Replacements in a minibinder against Bud emergence protein 1

The target was Bud emergence protein 1 from Saccharomycetales.

Target sequence: GPLGSLYAIVLYDFKAEKADELTTYVGENLFICAHHNCEWFIAKPIGRLGGPGLVPVGFVSIIDIATGYATGNDVIEDIKSVNLPTVQEWKSNIARYKASNISLGSVE

Starting binder, 94 residues: QNLGPGELATESNKEEFFEQLHDFASMVVNNVAKKDKSKRAKKAIKAFEEFKAKPSKKTGLDLIEKQLEFYEGKAQIPQNALTDQKKLVLKIPN

Co-folded model of the target and the binder:
């Protein structure tokens, strides 16, 4: 499987200003795929289509998926605890990972 | 508020829907359900394996429902995420 991922909820509306950013709104659920220098997350929405795209780490709260509560940790602790990949690591892993699942679900 | 691909055609977006289901369920199963020995946890794990073996609207809905049953009475925020995913999957053509 992948090296790690995080589950988050959006705390503040974020309007994308660049093509690689993800516009997202307070209360949305996000699947966190990777980080860029512990300053940005690559995220995908849960419950709508869109992404992946960059969201500032300070605009989300990391949620313990077992309890549904915020972890309360410093973001670096959460990144390390699941071994959240860097963007480069994620791109390598997701290509191999997706091929086994997406190809089976694709209608070509 | 970009008009995303999901506002065009649901059949062409099926891969993206299934990727989202897989990613979320992988977290639930690997981080929570495998550590929980309950019947509901085992059913969620089985539904995930069945979805991976044959991704479809039917196995996707079953996967979502088994996860909702697992979280019943436990955690509201993951249930909200699953409810939103269900809305997406219901839009996939049969």
């Amino acid at each position: 499987g992948p090296l790690g991922s995080l589950y988050a909820i959006v705390l503040y509306d974020f309007k994308a200003e660049k093509a690689d950013e993800l516009t997202t709104y307070v209360g949305e659920n996000l699947f966190i795929c990777a980080h860029h220098n512990c300053e940005w997350f690559i995220a995908k929405p849960i419950g709508r289509l869109g992404g992946p795209g960059l969201v500032p780490v300070g605009f989300v709260s990391i949620i313990d998926i077992a309890t549904g509560y915020a972890t309360g940790n410093d973001v670096i602790e959460d990144i390390k605890s699941v071994n959240l990949p860097t963007v480069q690591e994620w791109k390598s892993n997701i290509a191999r990972y997706k091929a086994s699942n997406i190809s089976l679900g694709s209608v070509e | 508020q970009n008009l995303g691909p999901g506002e065009l055609a649901t059949e062409s977006n099926k891969e993206e829907f299934f990727e989202q289901l897989h990613d979320f369920a992988s977290m639930v199963v690997n981080n929570v359900a495998k550590k929980d020995k309950s019947k509901r946890a085992k059913k969620a794990i089985k539904a995930f394996e069945e979805f991976k073996a044959k991704p479809s609207k039917k196995t996707g809905l079953d996967l979502i429902e088994k996860q909702l049953e697992f979280y019943e009475g436990k955690a509201q925020i993951p249930q909200n995420a699953l409810t939103d995913q269900k809305k997406l999957v219901l839009k996939i053509p049969n």

Every structure and binding outcome here was computed, and nothing was measured.

The first design changed binder His22 to Gln, Met27 to Phe, Val32 to Leu and Ala81 to Asn. In helix 1, His22 had no steady contact, Met27 lay against target Ser5, Leu6, Tyr7, Phe31 and Ile65, and Val32 touched target Ile65 and Ala66. Ala81, in helix 4, met target Asn29. Introducing these replacements greatly decreased predicted affinity. No reliable pose emerged, so contacts could not explain the loss.

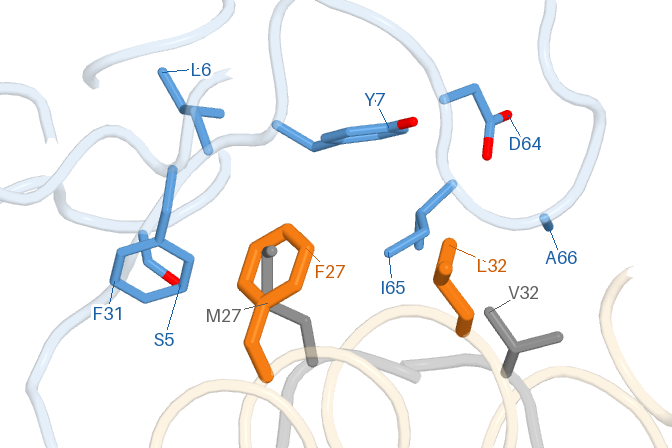
Met27 to Phe and Val32 to Leu, laid onto the earlier pose near target Tyr7, Phe31 and Ile65, with old side chains gray, new ones orange and target residues blue. Each close-up shows one of several predicted models, with close polar atoms joined by dashes; a bond that most other predictions lack is treated as absent in the text.

The next design changed Glu15 to Arg, Val28 to Ala, Ala81 to Glu and Asp84 to Ile. These binder residues had sat by target Glu108 (a like charge), Ile65, Asn29 and Gly47, respectively. Predicted affinity fell sharply, again without a trustworthy pose. Any benefit from reversing the charge was hidden, and the starting binder remained the current lead.

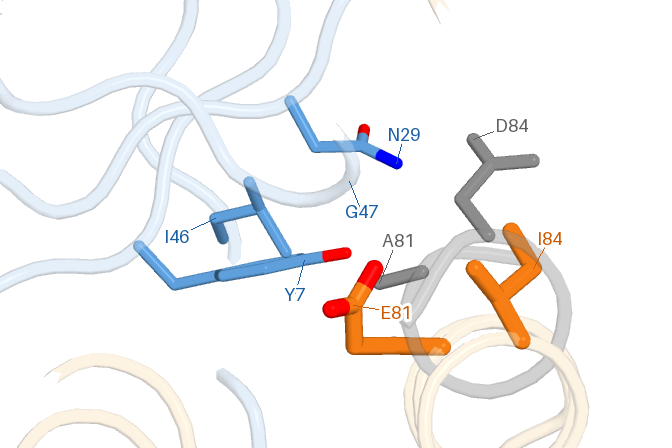
Ala81 to Glu and Asp84 to Ile near target Tyr7, Asn29, Ile46 and Gly47.

Pro78 to Val was tried alone, where the helix 4 proline had rested on target Gly68. The variant was predicted to associate more readily than the starting binder and became the current lead. The pose shifted, Val78 packed against target Ile65, and binder Asp84 eased off target Gly47. A compact, branched side chain probably suited this hydrophobic patch better than the proline ring.

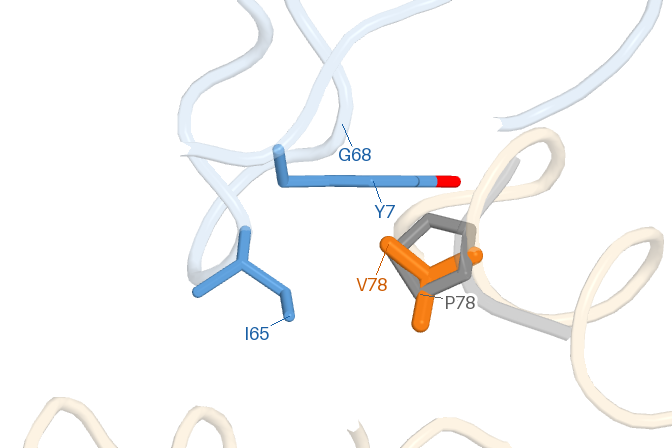
Pro78 to Val near target Tyr7, Ile65 and Gly68.

Ala81 to Asn followed, replacing the methyl group beside target Asn29. Introducing it decreased modelled affinity. Asn81 hydrogen-bonded to target Tyr7 and touched target Asn29 and Ile46, but binder Ala75 lost target Thr67. Accommodating the larger amide may have cost more than its hydrogen bond returned.

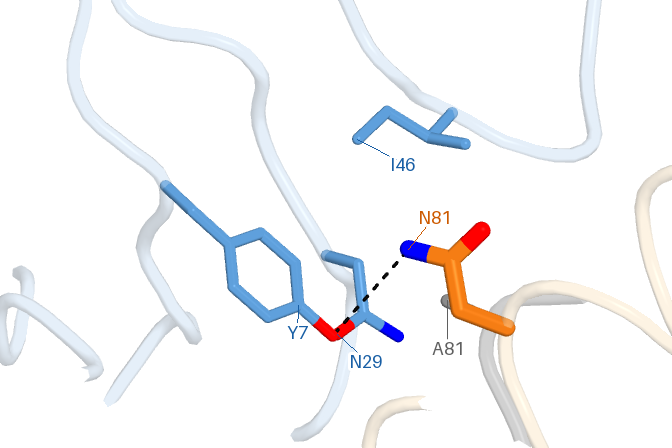
Ala81 to Asn near target Tyr7, Asn29 and Ile46.

Another design combined Gln20 to Asp, Ala81 to Met, Gln85 to Phe and Leu88 to Glu. Gln20, in helix 1, had hydrogen-bonded to the backbone of target Pro45 and Arg48. The helix 4 residues had touched target Asn29, Ile46 and the Gly47–Arg48 pair, respectively. Predicted affinity dropped steeply. In a shifted pose, Asp20 formed a salt bridge with target Lys44, Met81 spread across target Tyr7 and its neighbours, and binder Asn13 and Glu16 left target Leu49. The new contacts apparently did not make up for the lost grip on the target loop.

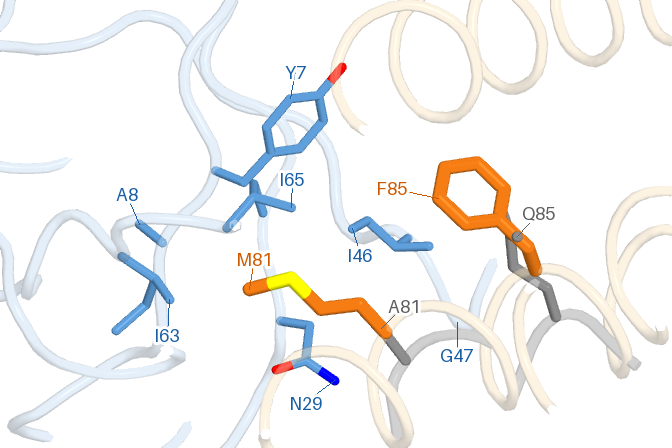
Ala81 to Met and Gln85 to Phe near target Tyr7, Asn29, Ile46 and Ile63.

Asn2 to Asp, Glu16 to Lys, Gln20 to Lys and Ile77 to Ala came next. Asn2 had only grazed the target, Glu16 had touched target Leu49 and bonded to the Gly50 backbone, and Gln20 had held the same loop. Ile77 had packed on target Tyr7 and Ile9, with a backbone hydrogen bond to that tyrosine. The variant was expected to associate far less readily than the current lead. No dependable pose was found, perhaps because polar and hydrophobic anchors were removed together.

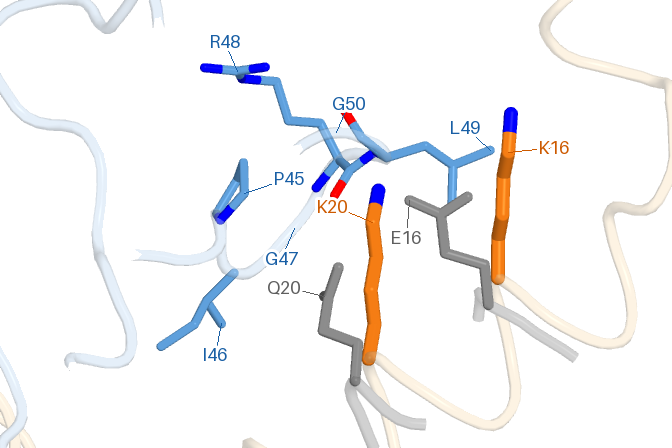
Gln20 to Lys and Glu16 to Lys, laid onto the earlier pose beside target Pro45 through Gly50.

The following design changed Leu3 to Pro, Glu16 to Thr, Ile77 to Asn and Ala81 to Leu. Leu3 and Glu16 had touched target Leu49, Ile77 target Tyr7 and Ile9, and Ala81 target Asn29. Introducing the set lowered predicted affinity. Pro3 made no steady contact, Thr16 lacked the bond to target Gly50, and Asn77 bonded to the backbone of target Gly68 instead of Tyr7. Leu81 reached target Tyr7 and Ile46, but binder Val78 lost target Ile65, suggesting a less well seated helix 4.

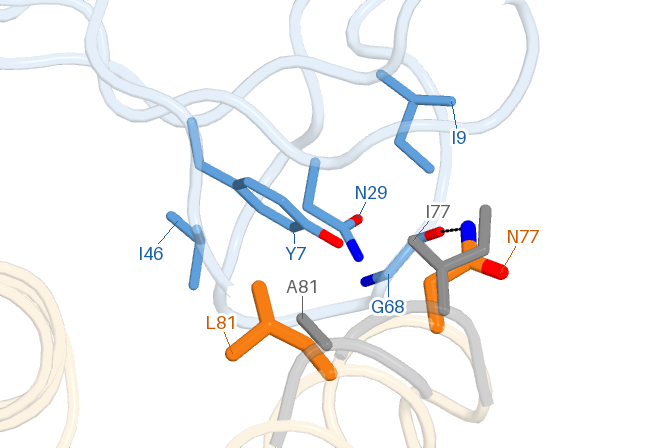
Ile77 to Asn and Ala81 to Leu near target Tyr7, Ile9, Asn29 and Gly68.

Glu7 to Lys, Gln20 to Tyr, Asp23 to Asn and Tyr71 to Arg were then combined. Glu7 had touched target Leu49, Gln20 the target loop backbone, and Asp23 target Phe31 and, through a salt bridge, Lys44. Tyr71, in helix 3, had bonded to the backbone of target Ile65. Predicted affinity went down heavily. The pose moved, Tyr20 bonded to target Gly50 instead, and neutral Asn23 lost the salt bridge. Arg71 kept its backbone bond and added another, but binder Met27 left target Ser5 and Ile65. A displaced helix 1 was a plausible cause.

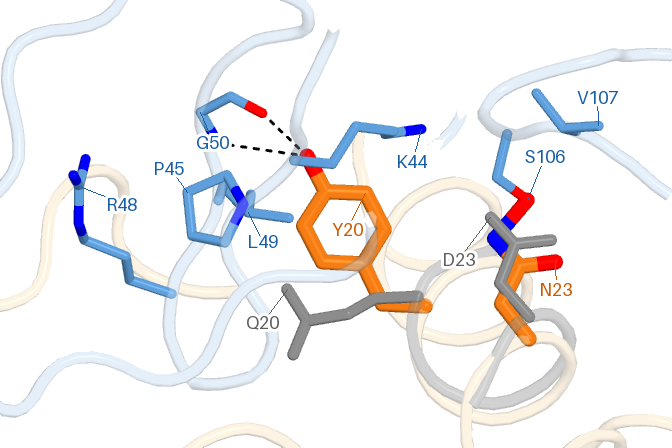
Gln20 to Tyr and Asp23 to Asn near target Lys44, Pro45, Arg48 and Gly50.

The next design carried Leu3 to Tyr, Asn13 to Gln, Glu19 to Tyr and Leu88 to Trp. Leu3 and Asn13 had touched target Leu49, Glu19 had brushed target Lys44, and Leu88 had covered target Gly47 and Arg48. The variant was predicted to associate about as readily as the current lead and was not kept. Trp88 bonded to the target Gly47 backbone and reached Leu49, while Tyr19 met target Lys98, Ile102 and Leu104. Binder Ile77 stopped packing on target Tyr7, so gains and losses may have cancelled.

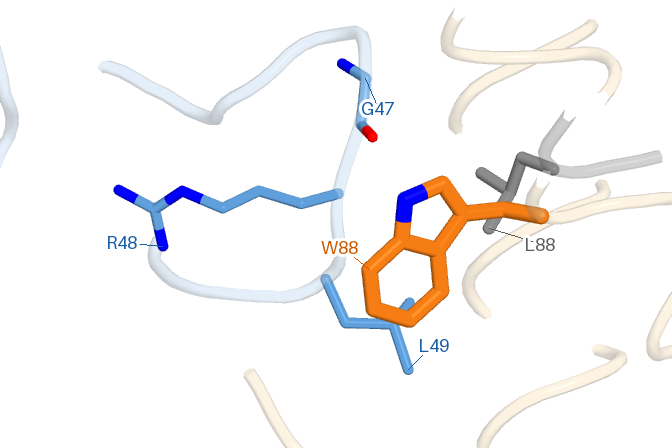
Leu88 to Trp near target Gly47, Arg48 and Leu49.

Asn2 to Lys, Met27 to Ile, Ala44 to Leu and Tyr71 to Phe followed. Binder Asn2 and Ala44 had little or no contact, Met27 filled the patch around target Tyr7 and Phe31, and Tyr71 bonded to target Ile65. Introducing these replacements greatly reduced computed affinity. Ile27 missed target Leu6 and Tyr7, and Phe71, lacking a hydroxyl, lost the hydrogen bond. Either loss could have mattered.

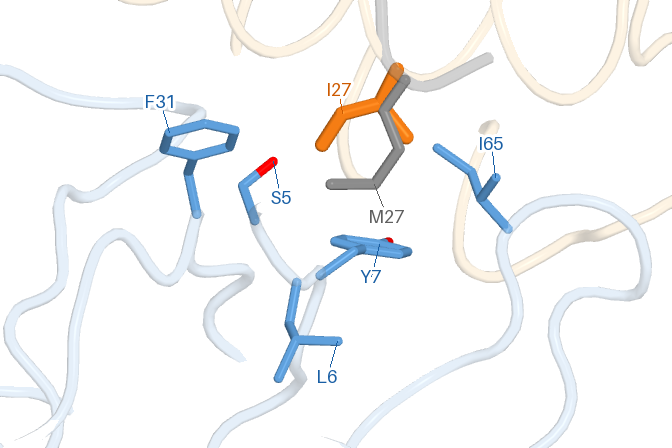
Met27 to Ile near target Ser5, Leu6, Tyr7, Phe31 and Ile65.

Another design changed Leu3 to Asp, Asn13 to Tyr, Asp84 to Asn and Gln85 to Phe. The first two had touched target Leu49, Asp84 had skimmed target Gly47, and Gln85 had packed on target Ile46. Predicted affinity declined sharply. Tyr13 and Phe85 kept their partners, while Asp3 and Asn84 made little or no contact. Binder Phe24 and Val28 both lost target Ile65, suggesting that the disturbance spread to the hydrophobic centre.

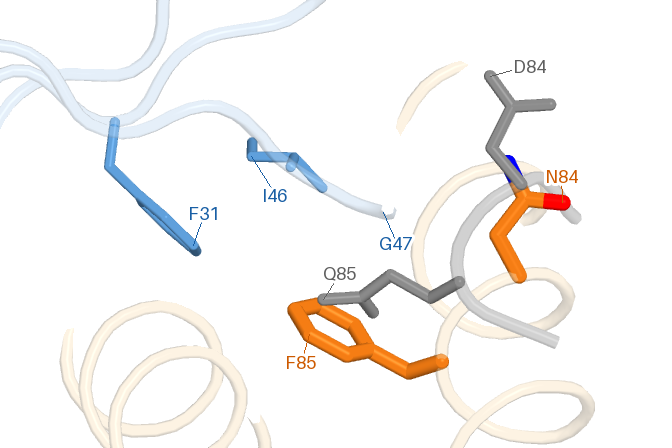
Gln85 to Phe and Asp84 to Asn near target Phe31, Ile46 and Gly47.

Gln20 to Glu, Ser26 to Asp, Val32 to Thr and Val78 to Phe were tried together. Gln20 had bonded to the target loop, Ser26 had no steady partner, and both valines had touched target Ile65. The variant was expected to associate much less readily than the current lead. Glu20 bonded to the backbone of target Gly47 rather than Pro45 and Arg48. Phe78 spread over target Tyr7, Ile63, Ile65 and Gly68, while binder Thr32 and Phe24 lost that Ile65 contact. The ring may have crowded helix 1, though it was not tested alone.

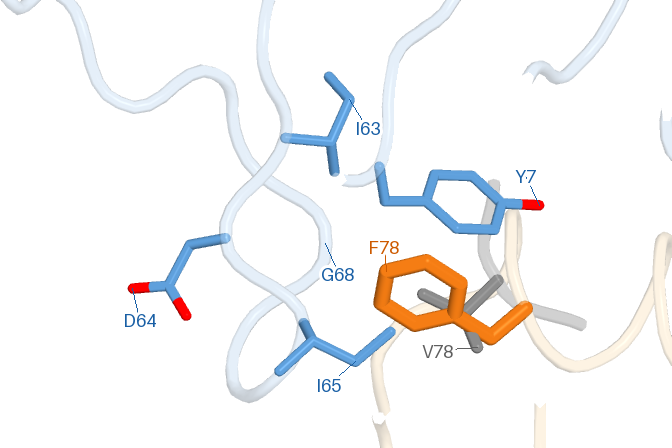
Val78 to Phe near target Tyr7, Ile63, Ile65 and Gly68.

The next design made Leu3 to Tyr, Asp23 to Gln, Val32 to Met and Val78 to Met. Leu3 had touched target Leu49, Asp23 target Phe31 and Lys44, and the valines target Ile65. Introducing the set strongly decreased predicted affinity. Gln23 reduced the salt bridge to a hydrogen bond, and Met32 found no steady partner. Met78 touched target Tyr7 and Ile65, but binder Phe24 and Val28 lost the isoleucine, again consistent with crowding.

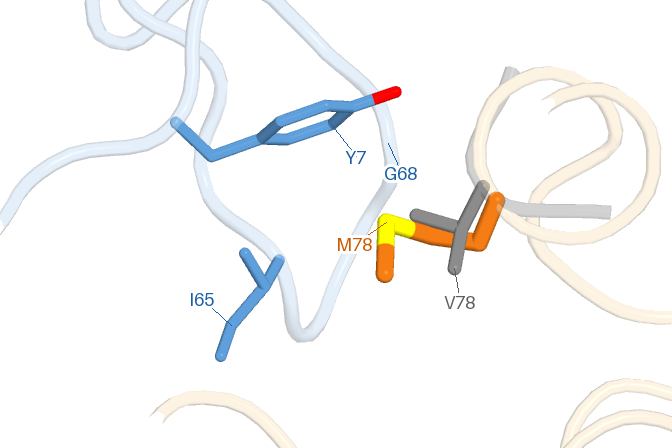
Val78 to Met near target Tyr7, Ile65 and Gly68.

Glu7 to Val altered a binder loop residue that had lain against target Leu49. Predicted affinity stayed about the same, and the replacement was not kept. Val7 made no steady contact, so the original one was probably dispensable.

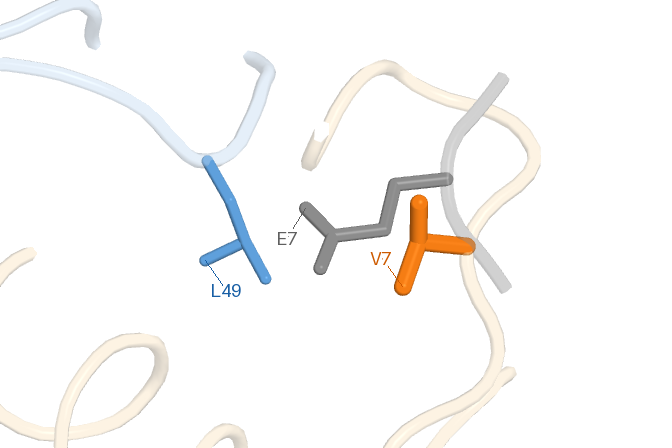
Glu7 to Val near target Leu49.

Ala9 to Leu, Asn13 to Gln, Glu15 to Gln and Glu72 to Lys came next. Of these, only Asn13 had a steady partner in the current lead, target Leu49. The variant was predicted to associate more readily and became the current lead, carrying all four replacements forward. Gln13 kept that contact, Leu9 grazed the same leucine, and Gln15 and Lys72 stayed clear of the target. Binder Leu88 moved from target Gly47 to Leu49, binder Phe17 left that leucine, and binder Asp84 regained target Gly47. Rearranged packing or reduced negative charge may have helped, but the contacts singled out no replacement.

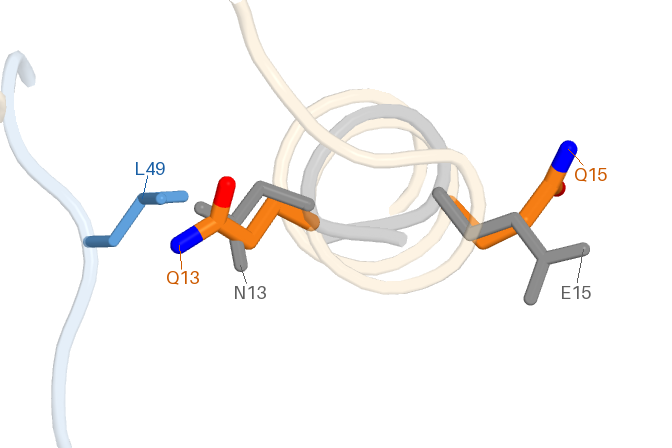
Asn13 to Gln and Glu15 to Gln near target Leu49.

Ala81 to Ser added a hydroxyl beside target Asn29. Introducing it left predicted affinity essentially unchanged, and alanine was retained. Ser81 hydrogen-bonded to target Tyr7 and Asn29. It seemed small enough to fit, with the new bonds perhaps only repaying the cost of shedding water.

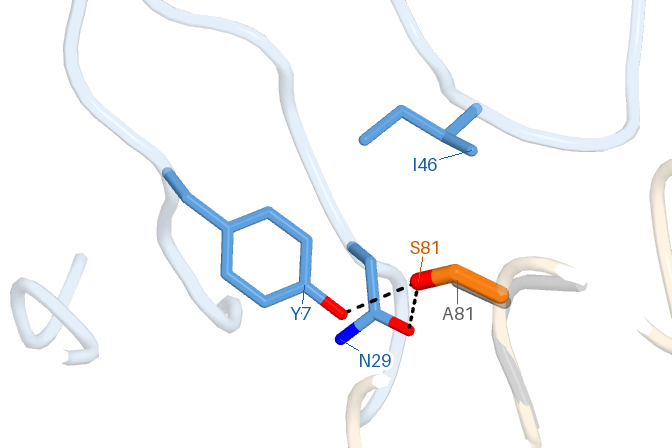
Ala81 to Ser near target Tyr7, Asn29 and Ile46.

Another design combined Ser26 to Ala, Asp62 to Glu, Ala81 to Leu and Gln85 to Ile. The first two had no steady contacts, while Ala81 and Gln85 touched target Asn29 and Ile46, respectively. Predicted affinity went down. Leu81 and Ile85 both packed on target Ile46, which binder Phe24 lost, and binder Val78 left target Tyr7. Added bulk on helix 4 may have displaced existing packing.

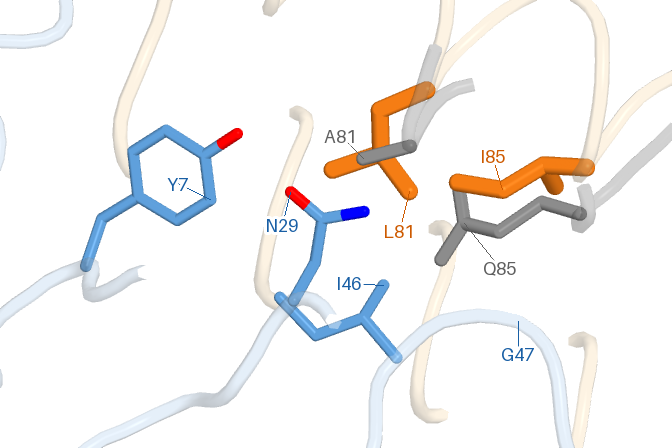
Ala81 to Leu and Gln85 to Ile near target Tyr7, Asn29 and Ile46.

Met27 to Phe was tried alone, at the site formed by target Ser5, Leu6, Tyr7, Phe31 and Ile65. The variant was predicted to associate less readily than the current lead. Phe27 kept those partners, but binder Ala75 lost target Thr67 and binder Val78 lost target Tyr7. Flexible methionine probably filled the site with less disturbance than a rigid ring.

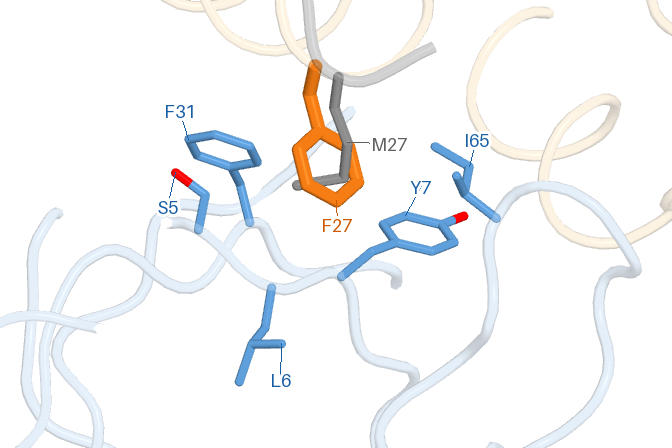
Met27 to Phe near target Ser5, Leu6, Tyr7, Phe31 and Ile65.

Val32 to Tyr enlarged a helix 1 residue touching target Ile65 and Ala66. Introducing it left modelled affinity about the same, so valine stayed. Tyr32 touched only target Ala66, and binder Ala75 lost target Thr67. The position appeared peripheral enough to tolerate a ring.

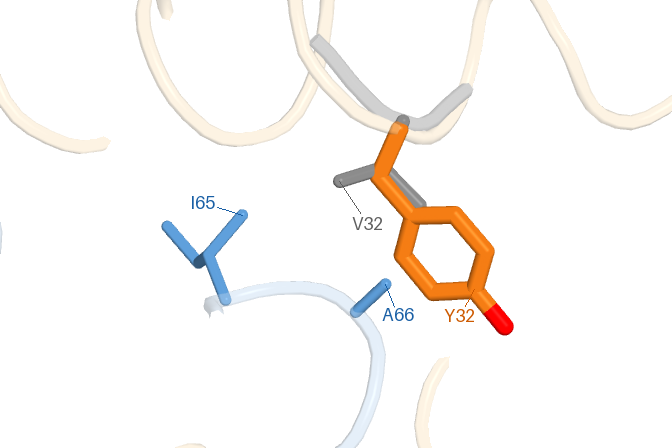
Val32 to Tyr near target Ile65 and Ala66.

The best design overall carried Ala9 to Leu, Asn13 to Gln, Glu15 to Gln, Glu72 to Lys and Pro78 to Val. It was predicted to bind far better than the starting binder, with a confidently modelled interface.

Final binder: QNLGPGELLTESQKQEFFEQLHDFASMVVNNVAKKDKSKRAKKAIKAFEEFKAKPSKKTGLDLIEKQLEFYKGKAQIVQNALTDQKKLVLKIPN

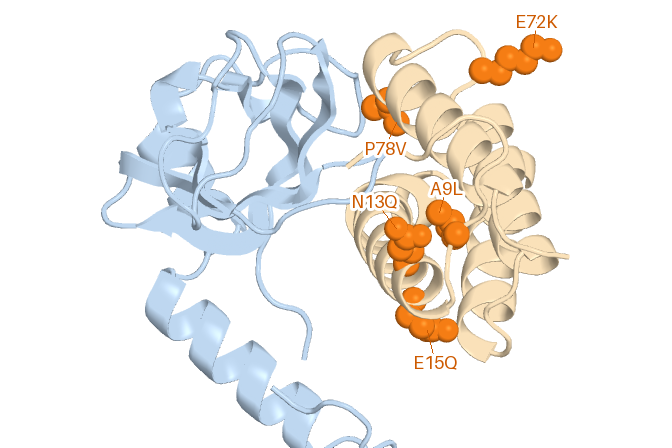
The final complex, with the target pale blue, the binder pale orange and side chains differing from the start as orange spheres.

The predictions favored close hydrophobic packing around target Tyr7, Phe31, Ile46 and Ile65, supplied by binder Phe24, a flexible Met27, Val28, Ile77 and a compact Val78. They also favored keeping the binder's polar anchors: Gln20 and Glu16 against the backbone of target Pro45 through Gly50, an acidic Asp23 for target Lys44, and a hydrogen bond from Tyr71 to the backbone of target Ile65. These anchors were only changed in combinations, so their separate worth remained uncertain. Binder position 81 was best kept small, as Ala or Ser, while positions 7 and 32 tolerated the single replacements tried. The predictions argued against a ring at binder position 27 and, less directly, against extra bulk at 78, 81 and 85, where new contacts tended to come at the expense of existing ones.